User: A phenylalanine on a loop between helices stands out in the hydrophobic site of this target, an H-NS histone family protein from Paracoccaceae.

The target sequence is: MTEIDLNDLSLAELKTLEKDVAKAIAYFEGRKKAEAIAALEERAKEFGFKLEELTRLAPTKKRPASEAKYVHPENPSVTWSGHGRKPQWINAGLAAGKSLEDFAI

The starting 77-residue minibinder is: SNMEAEIRATLAGMLEIAQEMIKILLTFAPTPRAKRLFETVKAYQAEPPSIEKIQALLLKVFGAFRDYKEQVKRENQ

In silico complex, binder last:
């Protein structure tokens, strides 16, 4: 078996090895997560459930009103989630030199 | 009634799956919300509340787990 002797590597080779090791670790960790999810999918079948169907029952959380991040300074009923096109009152404040933080809830 | 007992048995099975979902979240992506959900599932298993409360909790857990599955898919691509 061939051993790796790190003292035989140039600095450039060491940096490449470091990147390759980091990628391998991330791949291994990602595989462990996927394996845990797959094992749960098999266990759910034992209860008579398809995991995919159970999770589909949950509402999709995309820009709900309860996640408003910014509020109009003169009308508390007017809010913006931070997603999508900026409202006029945000654009006006930014043009006047304010930041988004000045509108934050 | 026999119908309510059957519904509750099904919900108990779903609570067991929800608990396993949260265990995955706590292993790989622990958050204060996941910890609170875990404690709530355990509490509902020990002393079951109304069917409506159990269903609402299950939907919260199922949504959190679906979001995590989507995150893992993105990370693995």
């Amino acid at each position: 078996m061939t051993e790796i002797d790190l003292n035989d590597l140039s600095l450039a080779e060491l940096k490449t090895l470091e990147k390759d090791v980091a990628k391998a670790i991330a791949y291994f960790e990602g595989r462990k997560k996927a394996e845990a999810i797959a094992a749960l999918e098999e266990r759910a079948k034992e209860f008579g459930f398809k995991l995919e169907e159970l999770t589909r029952l949950a509402p999709t959380k995309k820009r709900p009103a309860s996640e408003a991040k910014y509020v109009h300074p003169e009308n508390p009923s007017v809010t913006w989630s931070g997603h999508g096109r900026k409202p006029q009152w945000i654009n006006a404040g930014l043009a006047a030199g304010k930041s988004l933080e000045d509108f934050a809830i | 009634s026999n119908m309510e007992a059957e519904i509750r048995a099904t919900l108990a099975g779903m609570l067991e799956i929800a608990q396993e979902m949260i265990k995955i979240l706590l292993t790989f992506a622990p958050t204060p919300r996941a910890k609170r959900l875990f404690e709530t599932v355990k509490a509902y298993q020990a002393e079951p509340p109304s069917i409506e409360k159990i269903q609402a909790l299950l939907l919260k857990v199922f949504g959190a787990f679906r979001d995590y599955k989507e995150q893992v898919k993105r990370e693995n691509q």

How are its mutants judged?

Expert: Each is compared with the parent, the best design so far. All structures and binding changes are computed, not measured.

User: Binder I17, in helix 1, sits against that phenylalanine, target F49, along with L40, A44, F47 and L54. Explain what I17→Q does to binding.

Expert: It greatly impairs predicted binding. No reliable pose emerges, probably because a polar amide is costly to bury among these nonpolar side chains.

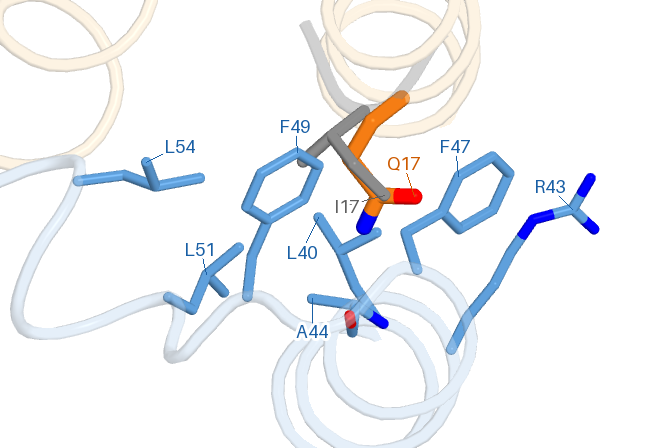
I17→Q overlaid on the parent's pose near target L40, F47 and F49, with the old side chain gray, the new one orange and target residues blue. These views use one predicted model apiece and draw its polar contacts as dashes; only those that persist from model to model count as bonds in the text.

User: Binder E52, in helix 3, has no steady target contact. Might E52→V be expected to bind more poorly?

Expert: No, it should bind better, and it becomes the parent. Valine meets the target loop at V71, P73, E74 and P76, while binder K53 reaches target A104. A compact hydrophobic group probably suits the proline rings.

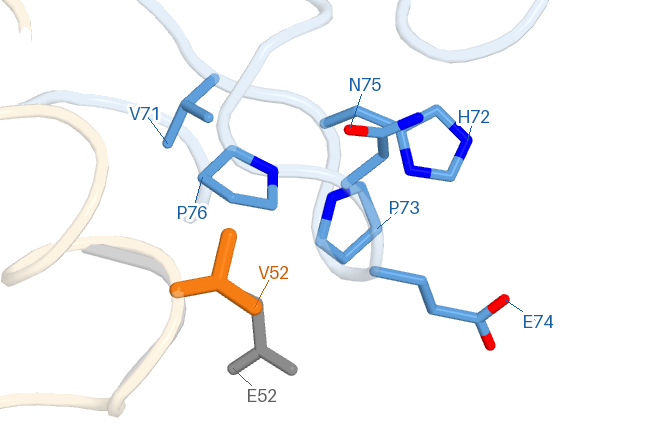
E52→V near target V71, P73 and P76, with the old binder overlaid on the new pose.

User: In helix 3, binder F65 touches target I37, L40 and L51, and binder N76 hydrogen-bonds to the backbone of target G30. In what direction, if any, would F65→E/N76→T move binding?

Expert: Sharply downward in the prediction, with no dependable pose. Placing a charge in a hydrophobic patch is the likely cause, though the two effects are not separated.

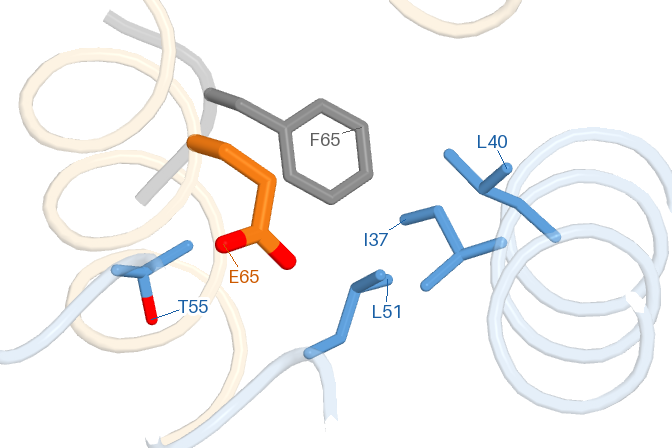
F65→E overlaid on the parent's pose near target I37, L40 and L51.

User: Binder K60, in helix 3, touches target A65, S66 and I105 and hydrogen-bonds to the A68 backbone. Does K60→L hurt binding?

Expert: No, it is predicted to help, and it is carried forward. Leucine rests against target A68 and I105, and binder Y44 also reaches I105. Better nonpolar packing seems to outweigh losing the hydrogen bond and a salt bridge between binder K69 and target E41.

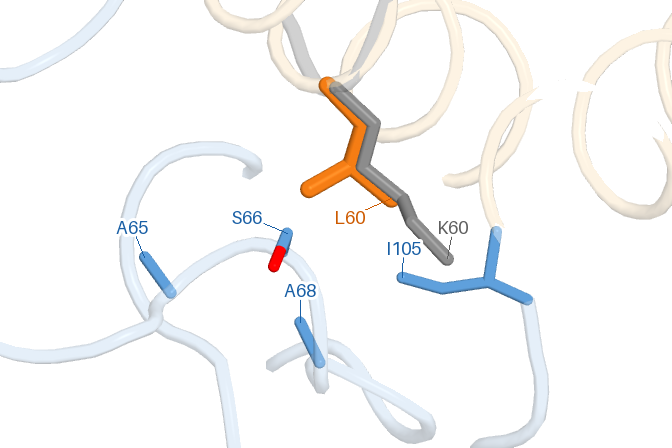
K60→L beside target A65, S66, A68 and I105.

User: Binder F28, in helix 1, lies against target K32, K33 and A36. Explain what F28→I does.

Expert: It severely weakens modelled binding and leaves the pose uncertain. The shorter, branched isoleucine probably cannot cover the lysines' hydrocarbon stems as a broad ring does.

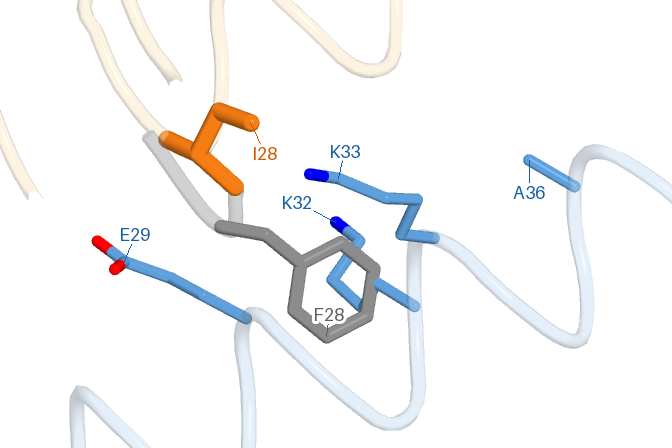
F28→I beside target K32, K33 and A36.

User: Binder E75, late in helix 3, forms a salt bridge with target K33. Might E75→K bind more poorly?

Expert: Yes, poorer binding is expected. The new lysine finds no stable partner, and binder V72 also loses target K33. The missing charge pair is the likely cost.

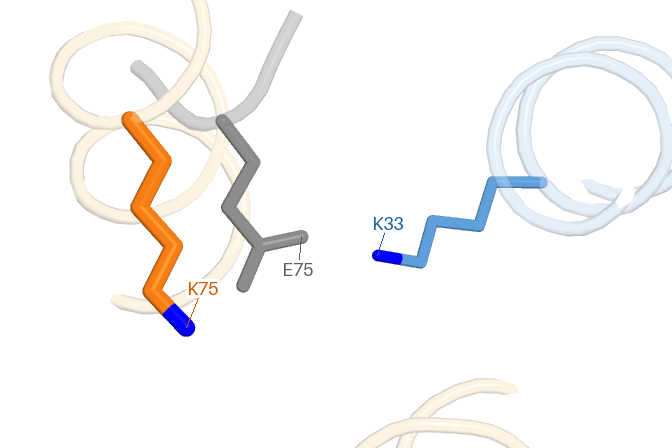
E75→K beside target K33.

User: Which way would E75→S, a neutral replacement at that same salt bridge, move binding?

Expert: Downward, by prediction. Serine makes no lasting contact either, suggesting that losing the attraction is costly even without adding a positive charge.

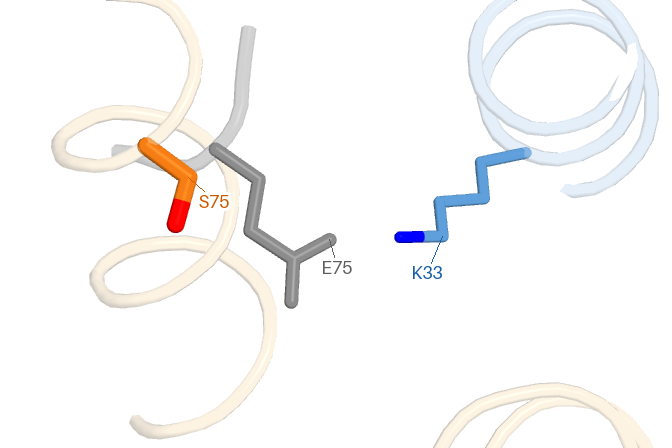
E75→S beside target K33.

User: Binder T10, in helix 1, touches target F49. Does T10→Y hurt binding?

Expert: No, predicted binding is essentially unchanged, so the parent stays. Tyrosine still meets target F49, and its extra bulk apparently adds little.

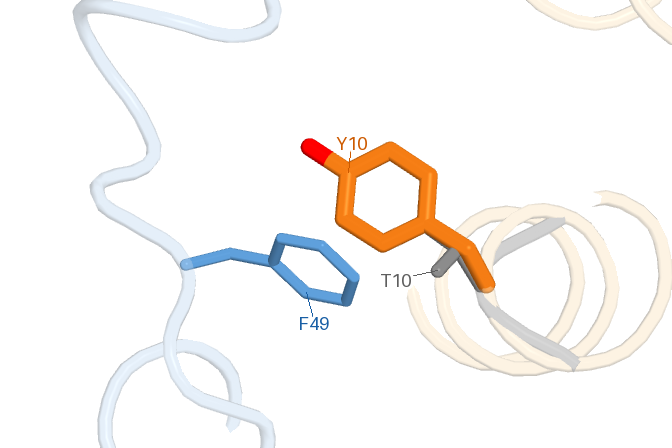
T10→Y beside target F49.

User: Binder F62, in helix 3, rests on target L54 and T55. Explain the effect of F62→V.

Expert: It greatly impairs computed binding. Valine touches the same residues, but helix 1 loses contacts, including binder M14 with target L54 and binder F28 with target K32. The smaller side chain may make the helices settle differently.

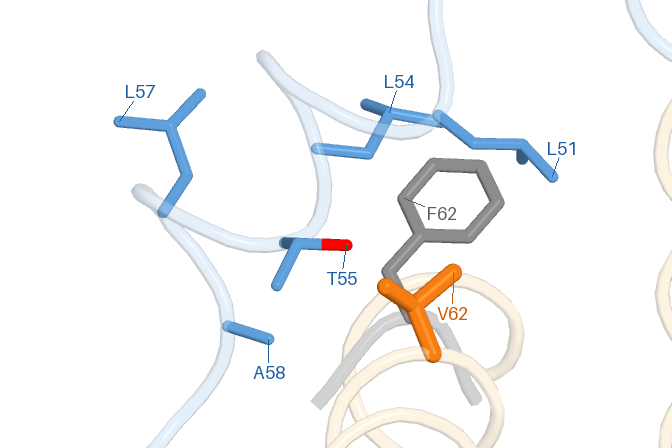
F62→V beside target L54 and T55.

User: Binder M21, in helix 1, contacts target L40 and L51. Might M21→F bind more poorly?

Expert: Yes, weaker binding is predicted. The ring keeps target L40 but loses L51, and neighboring contacts rearrange. Flexible methionine probably fits this space better.

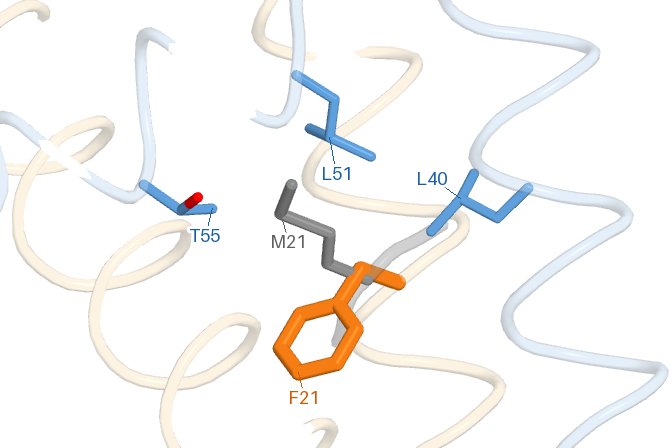
M21→F beside target L40 and L51.

User: Binder E16, in helix 1, touches target F47, and binder R33, in helix 2, touches target S66. In what direction, if any, would E16→D/R33→W move binding?

Expert: Predicted binding stays about level, and the parent is kept. Aspartate loses target F47, while tryptophan meets target A65 and S66. The effects could be small or could cancel.

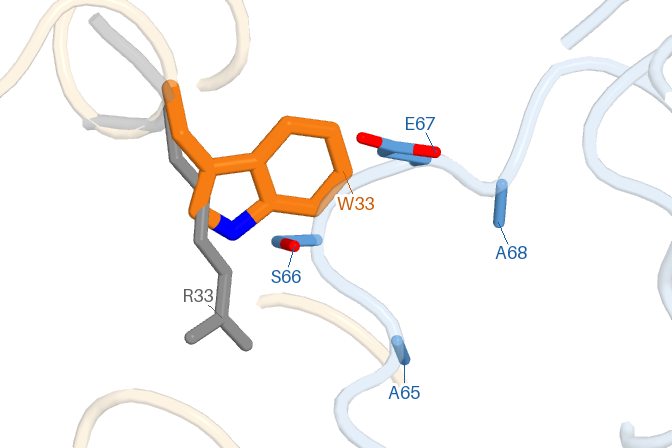
R33→W beside target A65 and S66.

User: Binder K53, in helix 3, touches target F103 and A104 and hydrogen-bonds to the backbone of E101, D102 and A104. Binder N76 only grazes target G30. Does K53→Y/N76→H hurt binding?

Expert: Yes, it is expected to. Tyrosine touches target V71, F103 and A104 but keeps only the D102 hydrogen bond, and histidine rests on target G30. The lost backbone bonds may explain this, though histidine could share the blame.

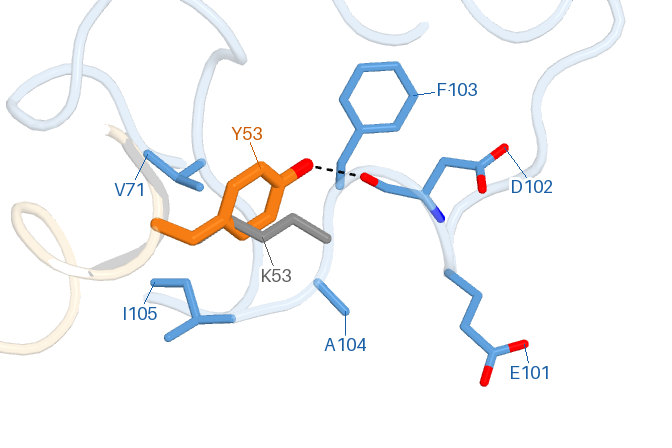
K53→Y beside target V71, E101, D102, F103 and A104.

User: Binder V52 sits against target P73, E74 and P76. Explain what the reversion V52→E does.

Expert: It strongly impairs predicted binding. Glutamate still touches target P73 and E74, but P76 loses contact with it and with binder A56 and L59. A charge here probably disturbs the loop's nonpolar packing.

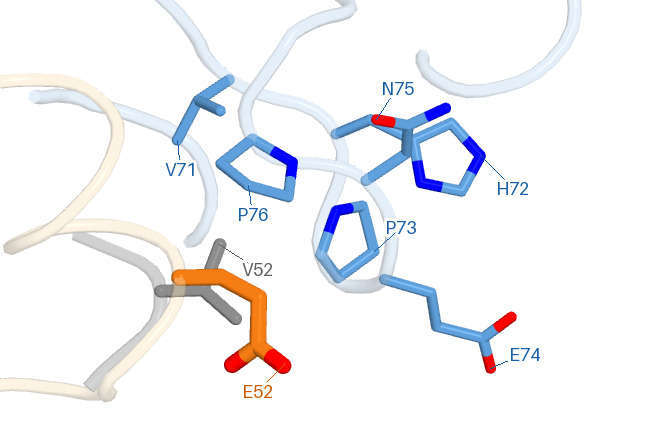
V52→E beside target P73, E74 and P76.

User: Binder T40, in helix 2, has no steady contact, and binder Y68, in helix 3, just brushes target K33 and I37. Might T40→K/Y68→F bind more poorly?

Expert: No, better binding is predicted, and this mutant becomes the parent. Lysine hydrogen-bonds to the backbone of target I105, the chain's last residue, while phenylalanine settles against target K33 and I37. Either contact, or both, could supply the gain.

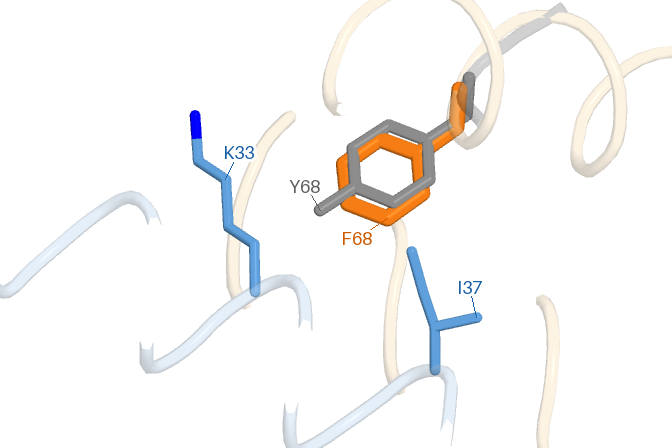
Y68→F beside target K33 and I37.

User: Binder R66, in helix 3, hydrogen-bonds to the backbone of target T55, A58 and P59. Which way would R66→N move binding?

Expert: Steeply downward, as modelled. Asparagine touches target T55 but makes none of those bonds. It probably lacks the reach to serve the carbonyls exposed where the target helix ends.

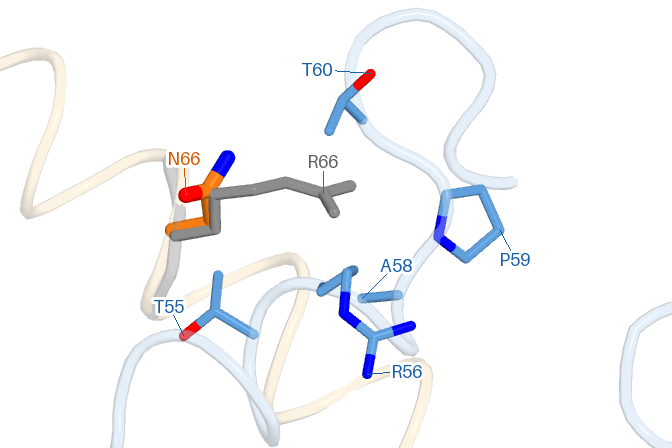
R66→N beside target T55, A58 and P59.

User: Binder V52 now contacts target P73, E74, N75 and P76. Does V52→A hurt binding?

Expert: Yes, it lowers predicted binding. Alanine reaches only target P73, so this position seems to need some bulk as well as nonpolar character.

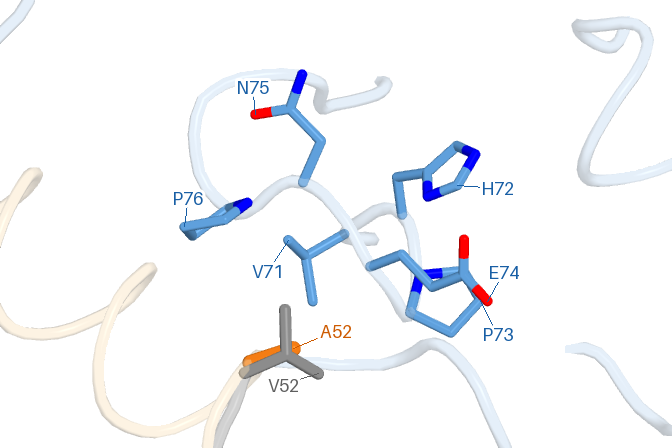
V52→A beside the target loop from V71 to P76.

User: Binder K40 touches target I105 and bonds to its backbone. Explain what K40→F does.

Expert: It impairs expected binding. The ring lies instead on target P73 through P76, and binder V52 loses P73, E74 and P76. Phenylalanine appears to give up a hydrogen bond only to compete for an occupied surface.

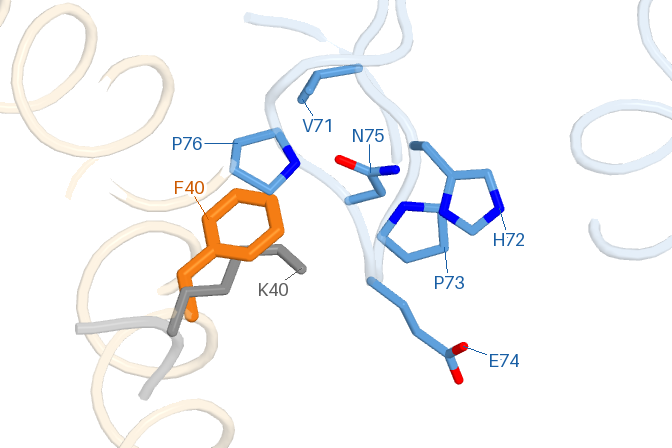
K40→F near target P73 through P76, with the old binder overlaid on the new pose.

User: Which design ranks highest overall?

Expert: The one carrying T40→K/E52→V/K60→L/Y68→F, predicted to bind far better than the start, with a confidently modelled interface.

Its sequence is: SNMEAEIRATLAGMLEIAQEMIKILLTFAPTPRAKRLFEKVKAYQAEPPSIVKIQALLLLVFGAFRDFKEQVKRENQ

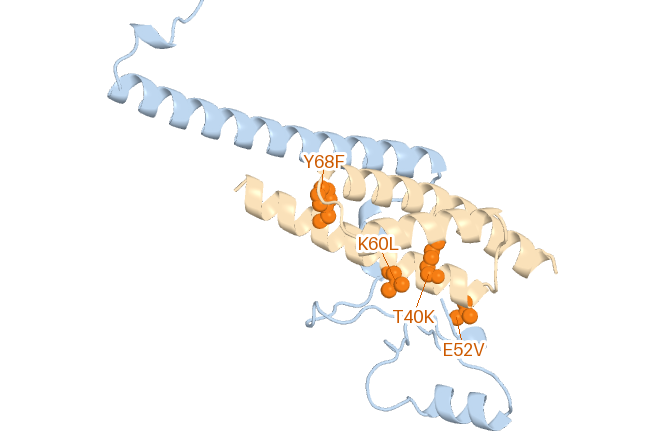
The final complex, with the target pale blue, the binder pale orange and side chains that differ from the start as orange spheres.

User: What does this target want from a binder?

Expert: The predictions favor a closely fitted hydrophobic face against the target's helices: binder I17, flexible M21, and rings at F28, F62 and probably F65. Against the target's later loops and tail, they favor aliphatic side chains, with binder V52 on the prolines and L60 on target I105.

Around that face, they favor long polar side chains: binder R66 and probably K53 for backbone hydrogen bonds, and E75 opposite target K33. Binder K40 and F68 are favored as a pair, while binder positions 10, 16 and 33 appear more tolerant.

They argue against burying polar groups in the hydrophobic face, shrinking binder residues 28, 52, 62 or 66, removing the acid at 75, and putting phenylalanine at 21 or 40.